Q: A phenylalanine sits in a loop of the target, with arginines and acidic residues close by. How does a nanobody fit against such a site? The target is large ribosomal subunit protein uL22 from Planctomycetota.

Target sequence: MSFRAAHRYARISPRKVRPLADMIRGRFADEALDILRYQPHRGARMLEKVLRSALGNAQDPDQNPGQTIRVDRLVVVDARVDGGPMFKRMRPRARGMAFLIKKRTSHIHVALEDINEL

Starting nanobody: QVQLVESGGALVQPGGSLRLSCAASGRTFSELSMRWYRQAPGKEREWVAYIAWGTNRTLYEDSVKGRFTISRDDARNTVYLQMNSLKPEDTAVYYCAATSFSGEETYKYWGQGTQVTVSS

A model of the two together, with the target as the first chain:
């Protein structure tokens, strides 16, 4: 059984998050949190939030009735970033000019599994 | 594709020691997280030990902690399970398994198993 979380429509380019996802794939969840804490980028904070949400799901008794989940045994088995829709934003300039800014989005996914389920 | 071959299974007396080996071929060994499982007759397969790729962090099932040690030798593409203070309850077929987490695809590989028997 895997414990999952996602942040869909995250306001960040996939190019900025995918390297971070690659760094944590295959790591223990606690090691993945430590890795992300040393990264200064906004994408690291976003991925960290998704990872913590997956950890919260793993510890939710409604999802795991009658079981004690060993958090130190959880491994990041999936960490992927899909491209989301792009949106356009107008930015005014001092000389009465405006120009278009393109903002990319991402769908950030994390899944955890107990080492026994690997 | 990865192939795993276990060896070192034997008959040993209680309190004895044995070292299992698992040789890997077909991929860069240092990218694999390696595991040992065991299956006793009439029981389900249970996890025994884990060694992570990269960090070489280890983790053990509670009943073997302190008695078994997993290690790896990347130069020989081999993972080991050193089993000390063996008990009759440790009698099982021991399986080596590997997981590749490189890239966005996860691949799992299993060996054929090696028999360990602990009896007087």
């Amino acid at each position: 059984m895997s414990f999952r979380a996602a942040h869909r429509y995250a306001r960040i380019s996939p190019r900025k998050v995918r390297p971070l996802a690659d760094m944590i794939r295959g790591r223990f969840a606690d090691e993945a949190l430590d890795i992300l804490r040393y990264q200064p980028h906004r994408g690291a904070r976003m991925l960290e939030k998704v990872l913590r949400s997956a950890l919260g799901n793993a510890q939710d008794p409604d999802q795991n009735p009658g079981q004690t989940i060993r958090v130190d045994r959880l491994v990041v088995v999936d960490a992927r970033v899909d491209g989301g829709p792009m949106f356009k934003r107008m930015r005014p300039r001092a000389r009465g000019m405006a120009f278009l800014i393109k903002k990319r989005t991402s769908h950030i996914h994390v899944a955890l599994e107990d080492i026994n389920e690997l | 594709q990865v192939q795993l071959v276990e060896s070192g299974g034997a008959l040993v007396q209680p309190g004895g020691s044995l070292r299992l080996s698992c040789a890997a071929s077909g991929r860069t060994f240092s990218e694999l997280s390696m595991r040992w499982y065991r299956q006793a007759p009439g029981k389900e397969r249970e996890w025994v030990a884990y060694i992570a790729w990269g960090t070489n962090r280890t983790l053990y099932e509670d009943s073997v902690k302190g008695r078994f040690t997993i290690s790896r030798d990347d130069a020989r593409n081999t993972v080991y399970l050193q089993m000390n203070s063996l008990k009759p309850e440790d009698t099982a077929v021991y399986y080596c398994a590997a997981t590749s987490f490189s890239g966005e695809e996860t691949y799992k590989y299993w060996g054929q198993g090696t028999q360990v028997t602990v009896s007087s």

A: That residue is target F28, which the nanobody meets with CDR2. CDR3 reaches the target strand around V77, and framework residues meet the end of the target chain. These structures and all binding outcomes are computed, not measured. Numbering runs sequentially along each chain, not by an antibody scheme. Each step alters the working design, the best nanobody so far.

Q: What is the expected binding outcome of Y50W, in CDR2?

A: Probably greatly diminished binding. Y50 rests against target F28 and I115, and with tryptophan the nanobody cannot be placed reliably. The larger ring may not fit there. Y50 stays.

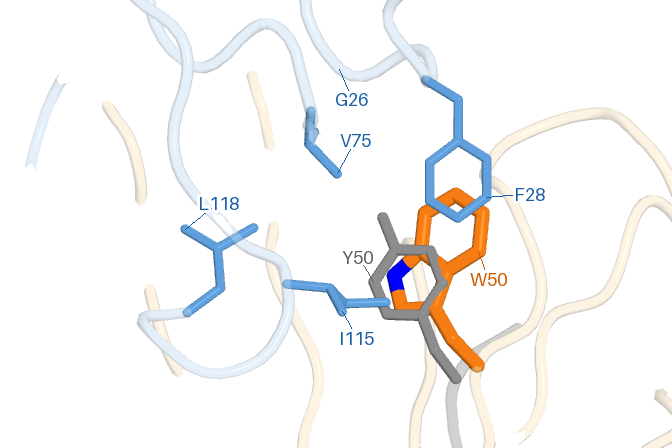
Y50W near target F28 and I115, with the old side chain gray, the new one orange and target residues blue. These views use one predicted model apiece and draw its polar contacts as dashes; some don't hold up in repeat predictions, and the text doesn't count them.

Q: Does R35W, in CDR1, weaken binding?

A: Yes, it is predicted to. R35 lies against L118, the last target residue shown. The variant's placement is uncertain, but a rigid ring may suit this spot less than a flexible, charged chain. R35 stays.

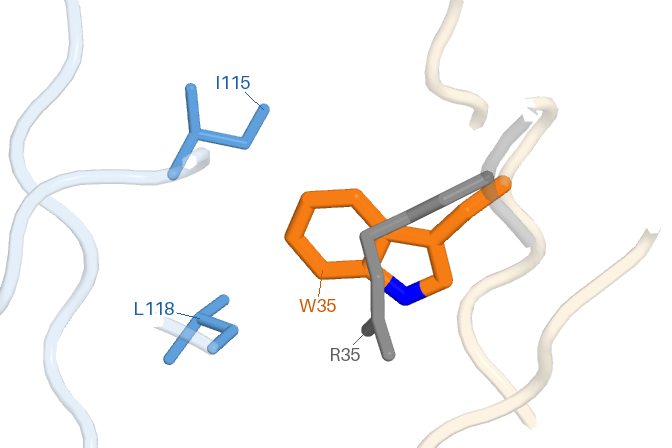
R35W beside target I115 and L118.

Q: Would G54E, in CDR2, tighten or loosen the grip on the target?

A: Loosen it, by the prediction. G54 only grazes target R27, and no dependable complex emerges with glutamate, despite that nearby positive charge. The loop may need glycine's small size or flexibility. G54 stays.

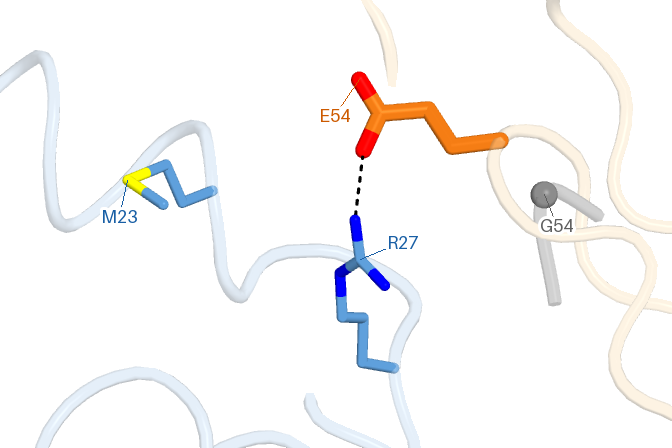
G54E with target M23 and R27.

Q: Suppose W53G and R57P in CDR2 and Y107L in CDR3 were present. Would the nanobody become a poorer binder?

A: No, it is predicted to be about as good, though it sits differently. Position 53 loses its contact with target R27. R57's packing against target F28 and salt bridges to D30 and E31 give way to proline against target G26. Position 107 makes no lasting contact either way.

Binder Y37 and W47 lose contacts too, but R35 gains a salt bridge to target E113 and a hydrogen bond to the target E117 backbone, while Y50 reaches target V75. The gains may offset the losses. None of these changes is kept.

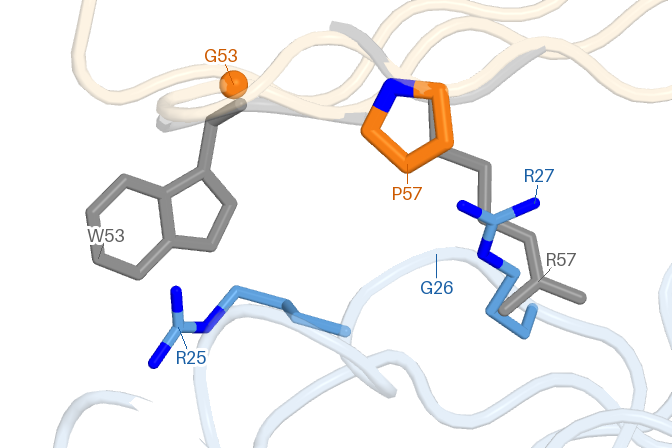
R57P and W53G near target R25, G26 and R27, with the old binder laid onto the new pose.

Q: Claim: the T106N variant, changed in CDR3, binds better than the working design. Agree or disagree?

A: Disagree; predicted binding is about equal. Both threonine and asparagine hydrogen-bond to the backbone of target V77, so either small polar side chain seems to serve. T106 stays.

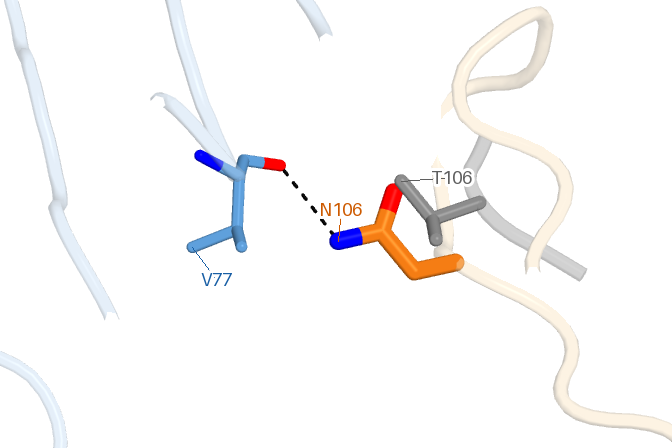
T106N beside target V77.

Q: What outcome is expected from F101L, in CDR3?

A: Probably diminished binding. F101 spans target R25, G26, V75 and V77, bridging loop and strand. Leucine yields no trustworthy arrangement; though hydrophobic, it may lack the breadth to cover that patch. F101 stays.

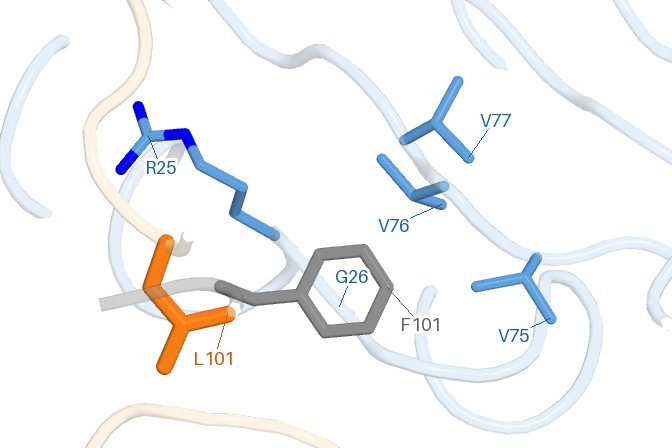
F101L among target R25, G26, V75 and V77.

Q: Does T55N, in CDR2, weaken binding?

A: No, modelled binding looks unaffected. T55 skims target R27 and E31, whereas asparagine hydrogen-bonds to both. Binder Y50 and W53 also gain hydrogen bonds to the target backbone, while L59 loses contact with target I115. New hydrogen bonds may bring little when they replace bonds to water. T55 stays.

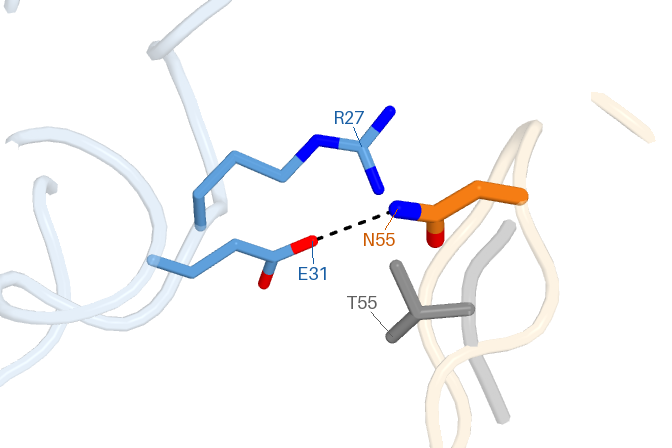
T55N with target R27 and E31.

Q: Would R35V, G54Q and T106V, one in each CDR, tighten or loosen the grip?

A: Loosen it, the model suggests, and the resulting complex is uncertain. Valine shortens the side chain lying against target L118, glutamine adds bulk near target R27, and V106 has no hydroxyl for the target V77 backbone. Any of these could contribute, and all are dropped.

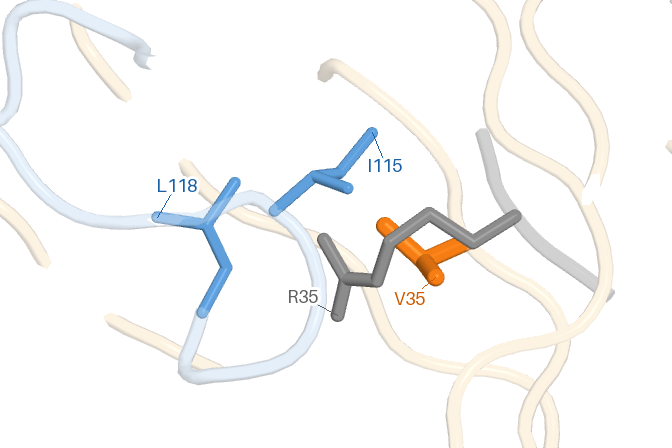
R35V beside target I115 and L118.

Q: Suppose G103D were present in CDR3. Would this be a poorer binder?

A: No, about as good as before in the prediction. Glycine brushes target R25; aspartate brushes target R25 and R80 without forming a salt bridge. Elsewhere, binder E61 pairs with target R73 and binder R35 meets target I115, but Y37 loses its hydrogen bond to target L118 and L59 parts from target I115. The trade appears even, and G103 stays.

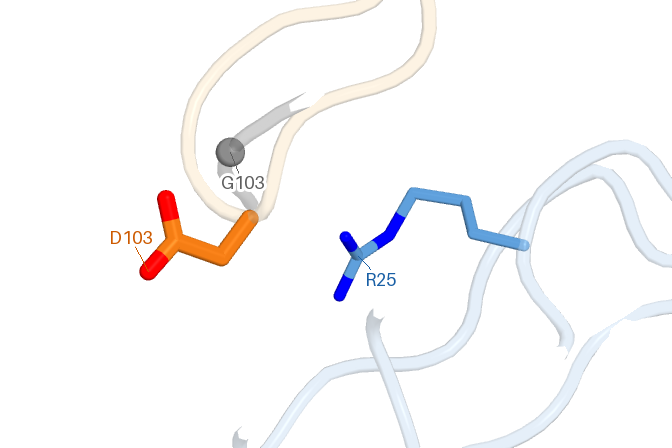
G103D near target R25, with the old binder laid onto the new pose.

Q: Claim: W53F, in CDR2, makes a better binder than the working design. Agree or disagree?

A: Agree, it is predicted to bind better. Tryptophan leans on target R27, while phenylalanine settles against target G26. Glycine leaves the backbone exposed, and the smaller ring may fit over it more closely. W53F joins the working design.

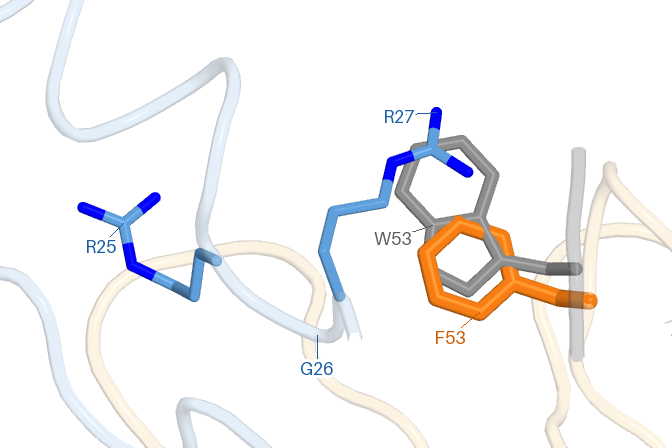
W53F against target R25, G26 and R27.

Q: What is the expected outcome of T99V, in CDR3?

A: Probably improved binding. Valine swaps a hydroxyl for a methyl at nearly the same size. Both residues make only glancing contact with target L118, so the contacts do not explain the gain. T99V is carried forward with W53F.

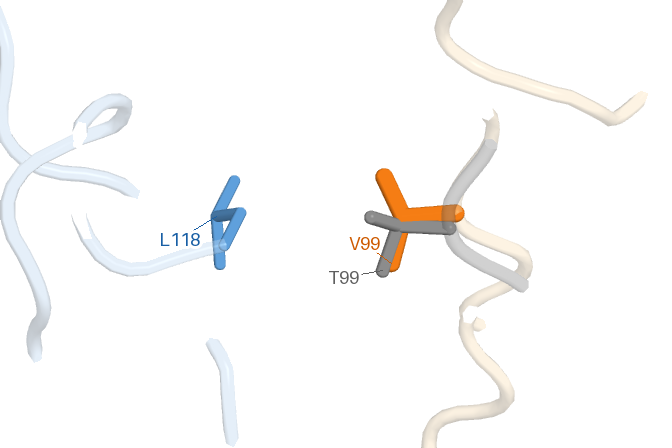
T99V near target L118.

Q: Does T106I, in CDR3, weaken binding?

A: Yes, and the predicted loss is large. Threonine's hydrogen bond to the target V77 backbone is replaced by packing against that residue, and binder L59 loses contact with target R73. In this design, the packing apparently fails to make up for those losses. T106 stays.

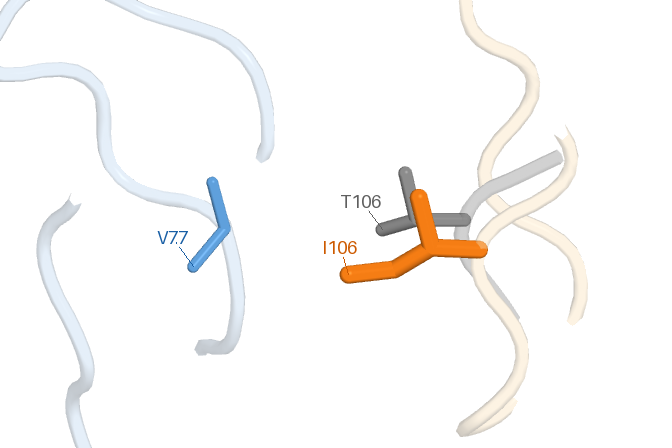
T106I beside target V77.

Q: Would F53I, in CDR2, tighten or loosen the grip?

A: Loosen it greatly, by the prediction. In the working design, F53 lies across target G26 and R27; with isoleucine, no clear binding mode appears. A flat ring probably suits this loop better than a branched chain. F53 stays.

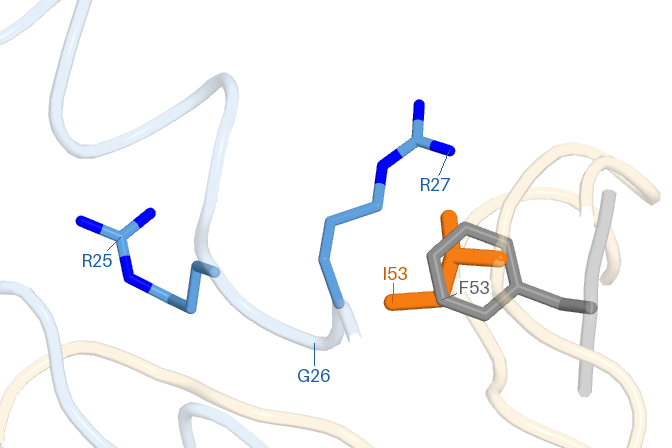
F53I with target R25, G26 and R27.

Q: Suppose F101T, G103I and T106I were all present in CDR3. Would this be a poorer binder?

A: Yes, a far poorer one in the model, with no reliable placement. The changes remove the ring covering target R25, G26, V75 and V77, add bulk near target R25, and remove the hydroxyl by target V77. T106I is already costly alone, but each change's share here is unknown. None is kept.

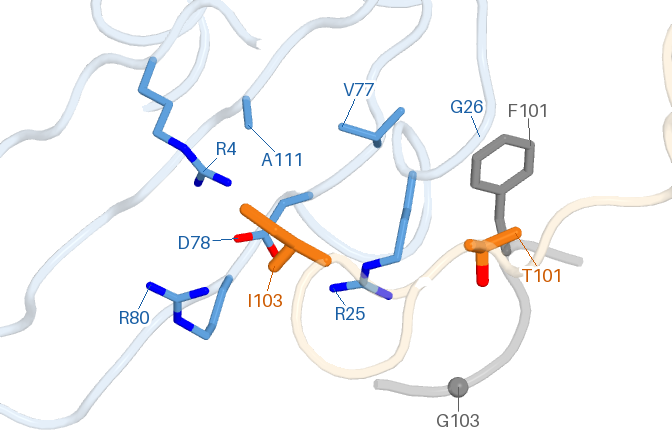
F101T and G103I near target R25, G26 and V77, with the variant laid onto the earlier design's pose.

Q: Claim: Y50L, in CDR2, improves on the working design. Agree or disagree?

A: Disagree; it is predicted to bind far worse. Y50 now contacts target F28, I115 and L118. The leucine variant's position is unresolved, but a shorter, nonaromatic side chain may leave that space poorly filled. Y50 stays.

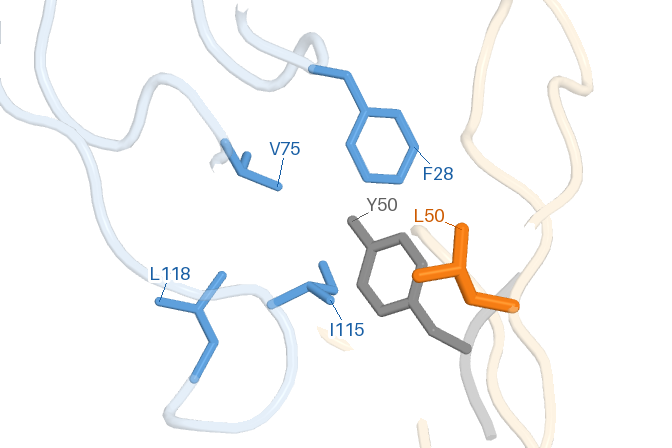
Y50L among target F28, I115 and L118.

Q: What outcome is expected from Y50R at the same position?

A: Probably much diminished binding, without a convincing complex. Arginine would bring a charge among the hydrophobic target residues that tyrosine touches. Taken with tryptophan and leucine, this suggests that both tyrosine's size and its chemistry matter. Y50 stays.

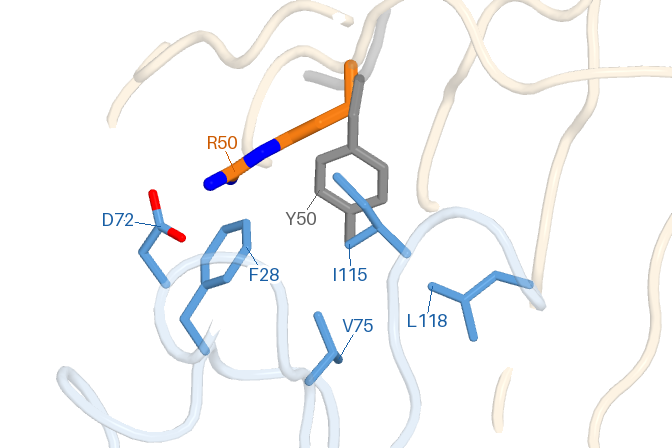
Y50R near target F28, I115 and L118, with the variant laid onto the earlier design's pose.

Q: Does R57K, in CDR2, weaken binding?

A: Yes, severely, according to the prediction. R57 lies against target F28, forms salt bridges with target D30 and E31, and hydrogen-bonds to the target D72 backbone. Lysine keeps the charge, yet its complex is uncertain. Arginine's reach and broad, hydrogen-bonding tip may matter in this arrangement, although the shifted variant containing R57P manages without them. R57 stays.

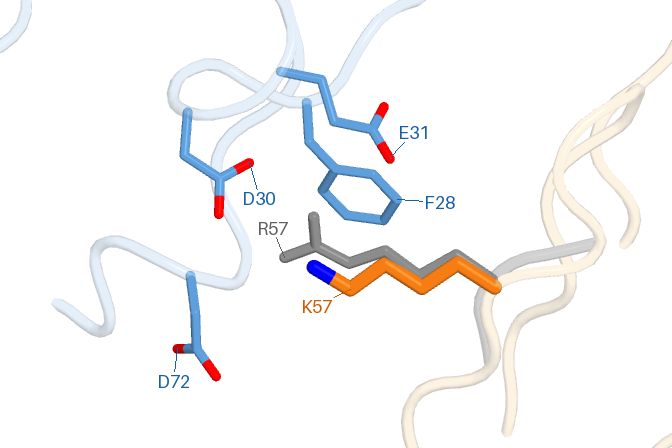
R57K near target F28, D30, E31 and D72, with the variant laid onto the earlier design's pose.

Q: Would A52E in CDR2, with E104R and T106I in CDR3, tighten or loosen the grip?

A: Tighten it, the model predicts. A52 hardly reaches target F28, whereas glutamate lies against target R27 and F28, forming a salt bridge with the former and a hydrogen bond to the latter's backbone. It also comes near the like charge of target E31. Position 104 has no lasting contact before or after, and I106 again trades a hydrogen bond for packing against target V77. Binder R57 loses its links to target E31 and D72.

Since T106I alone is costly, A52E and E104R together appear to more than compensate. The contacts point toward E52, but no step isolates it. All three changes are kept.

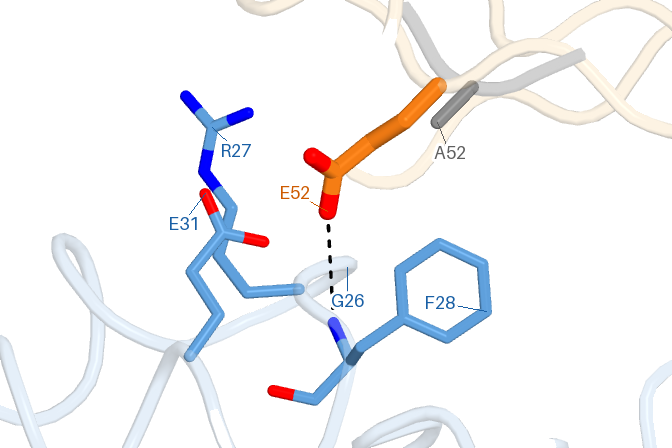
A52E with target G26, R27, F28 and E31.

Q: Which design is best overall?

A: The one carrying A52E, W53F, T99V, E104R and T106I. It is predicted to bind far better than the starting nanobody, and its interface is modelled with confidence.

Final nanobody: QVQLVESGGALVQPGGSLRLSCAASGRTFSELSMRWYRQAPGKEREWVAYIEFGTNRTLYEDSVKGRFTISRDDARNTVYLQMNSLKPEDTAVYYCAAVSFSGREIYKYWGQGTQVTVSS

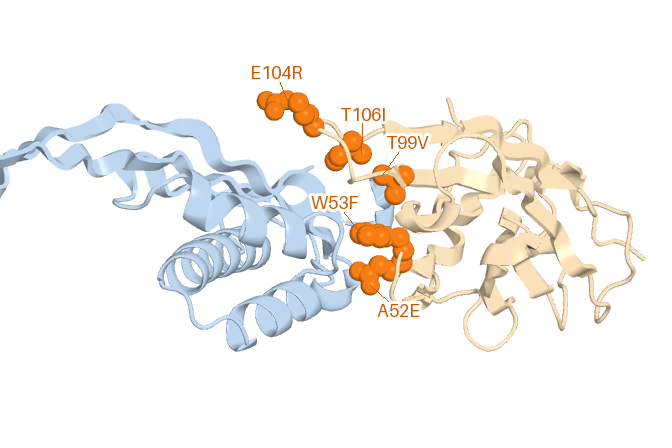
The whole final complex, with the target pale blue, the binder pale orange and side chains that differ from the start as orange spheres.

Q: What does this target want from a binder?

A: The predictions favor surrounding target F28 with binder Y50, R57 and L59, with the arginine also reaching target D30. They favor phenylalanine at 53, over target G26 and R27, and at 101, between that loop and the target strand. Valine is preferred to threonine at 99, and glutamate at 52, facing target R27, belongs to a favored combination.

Binder R35, Y37, W47 and K108 hold the end of the target chain, and D62 pairs with target R70 and R73, though of these only R35 is varied. At 106, a small polar side chain that bonds to the target backbone looks safest; isoleucine fares well only alongside A52E and E104R.

The predictions argue against tryptophan, leucine or arginine at 50, branched side chains replacing the rings at 53 and 101, lysine at 57, tryptophan at 35 and glutamate at 54. At this site, keeping a side chain's charge or hydrophobicity is often not enough, and its shape appears to matter too.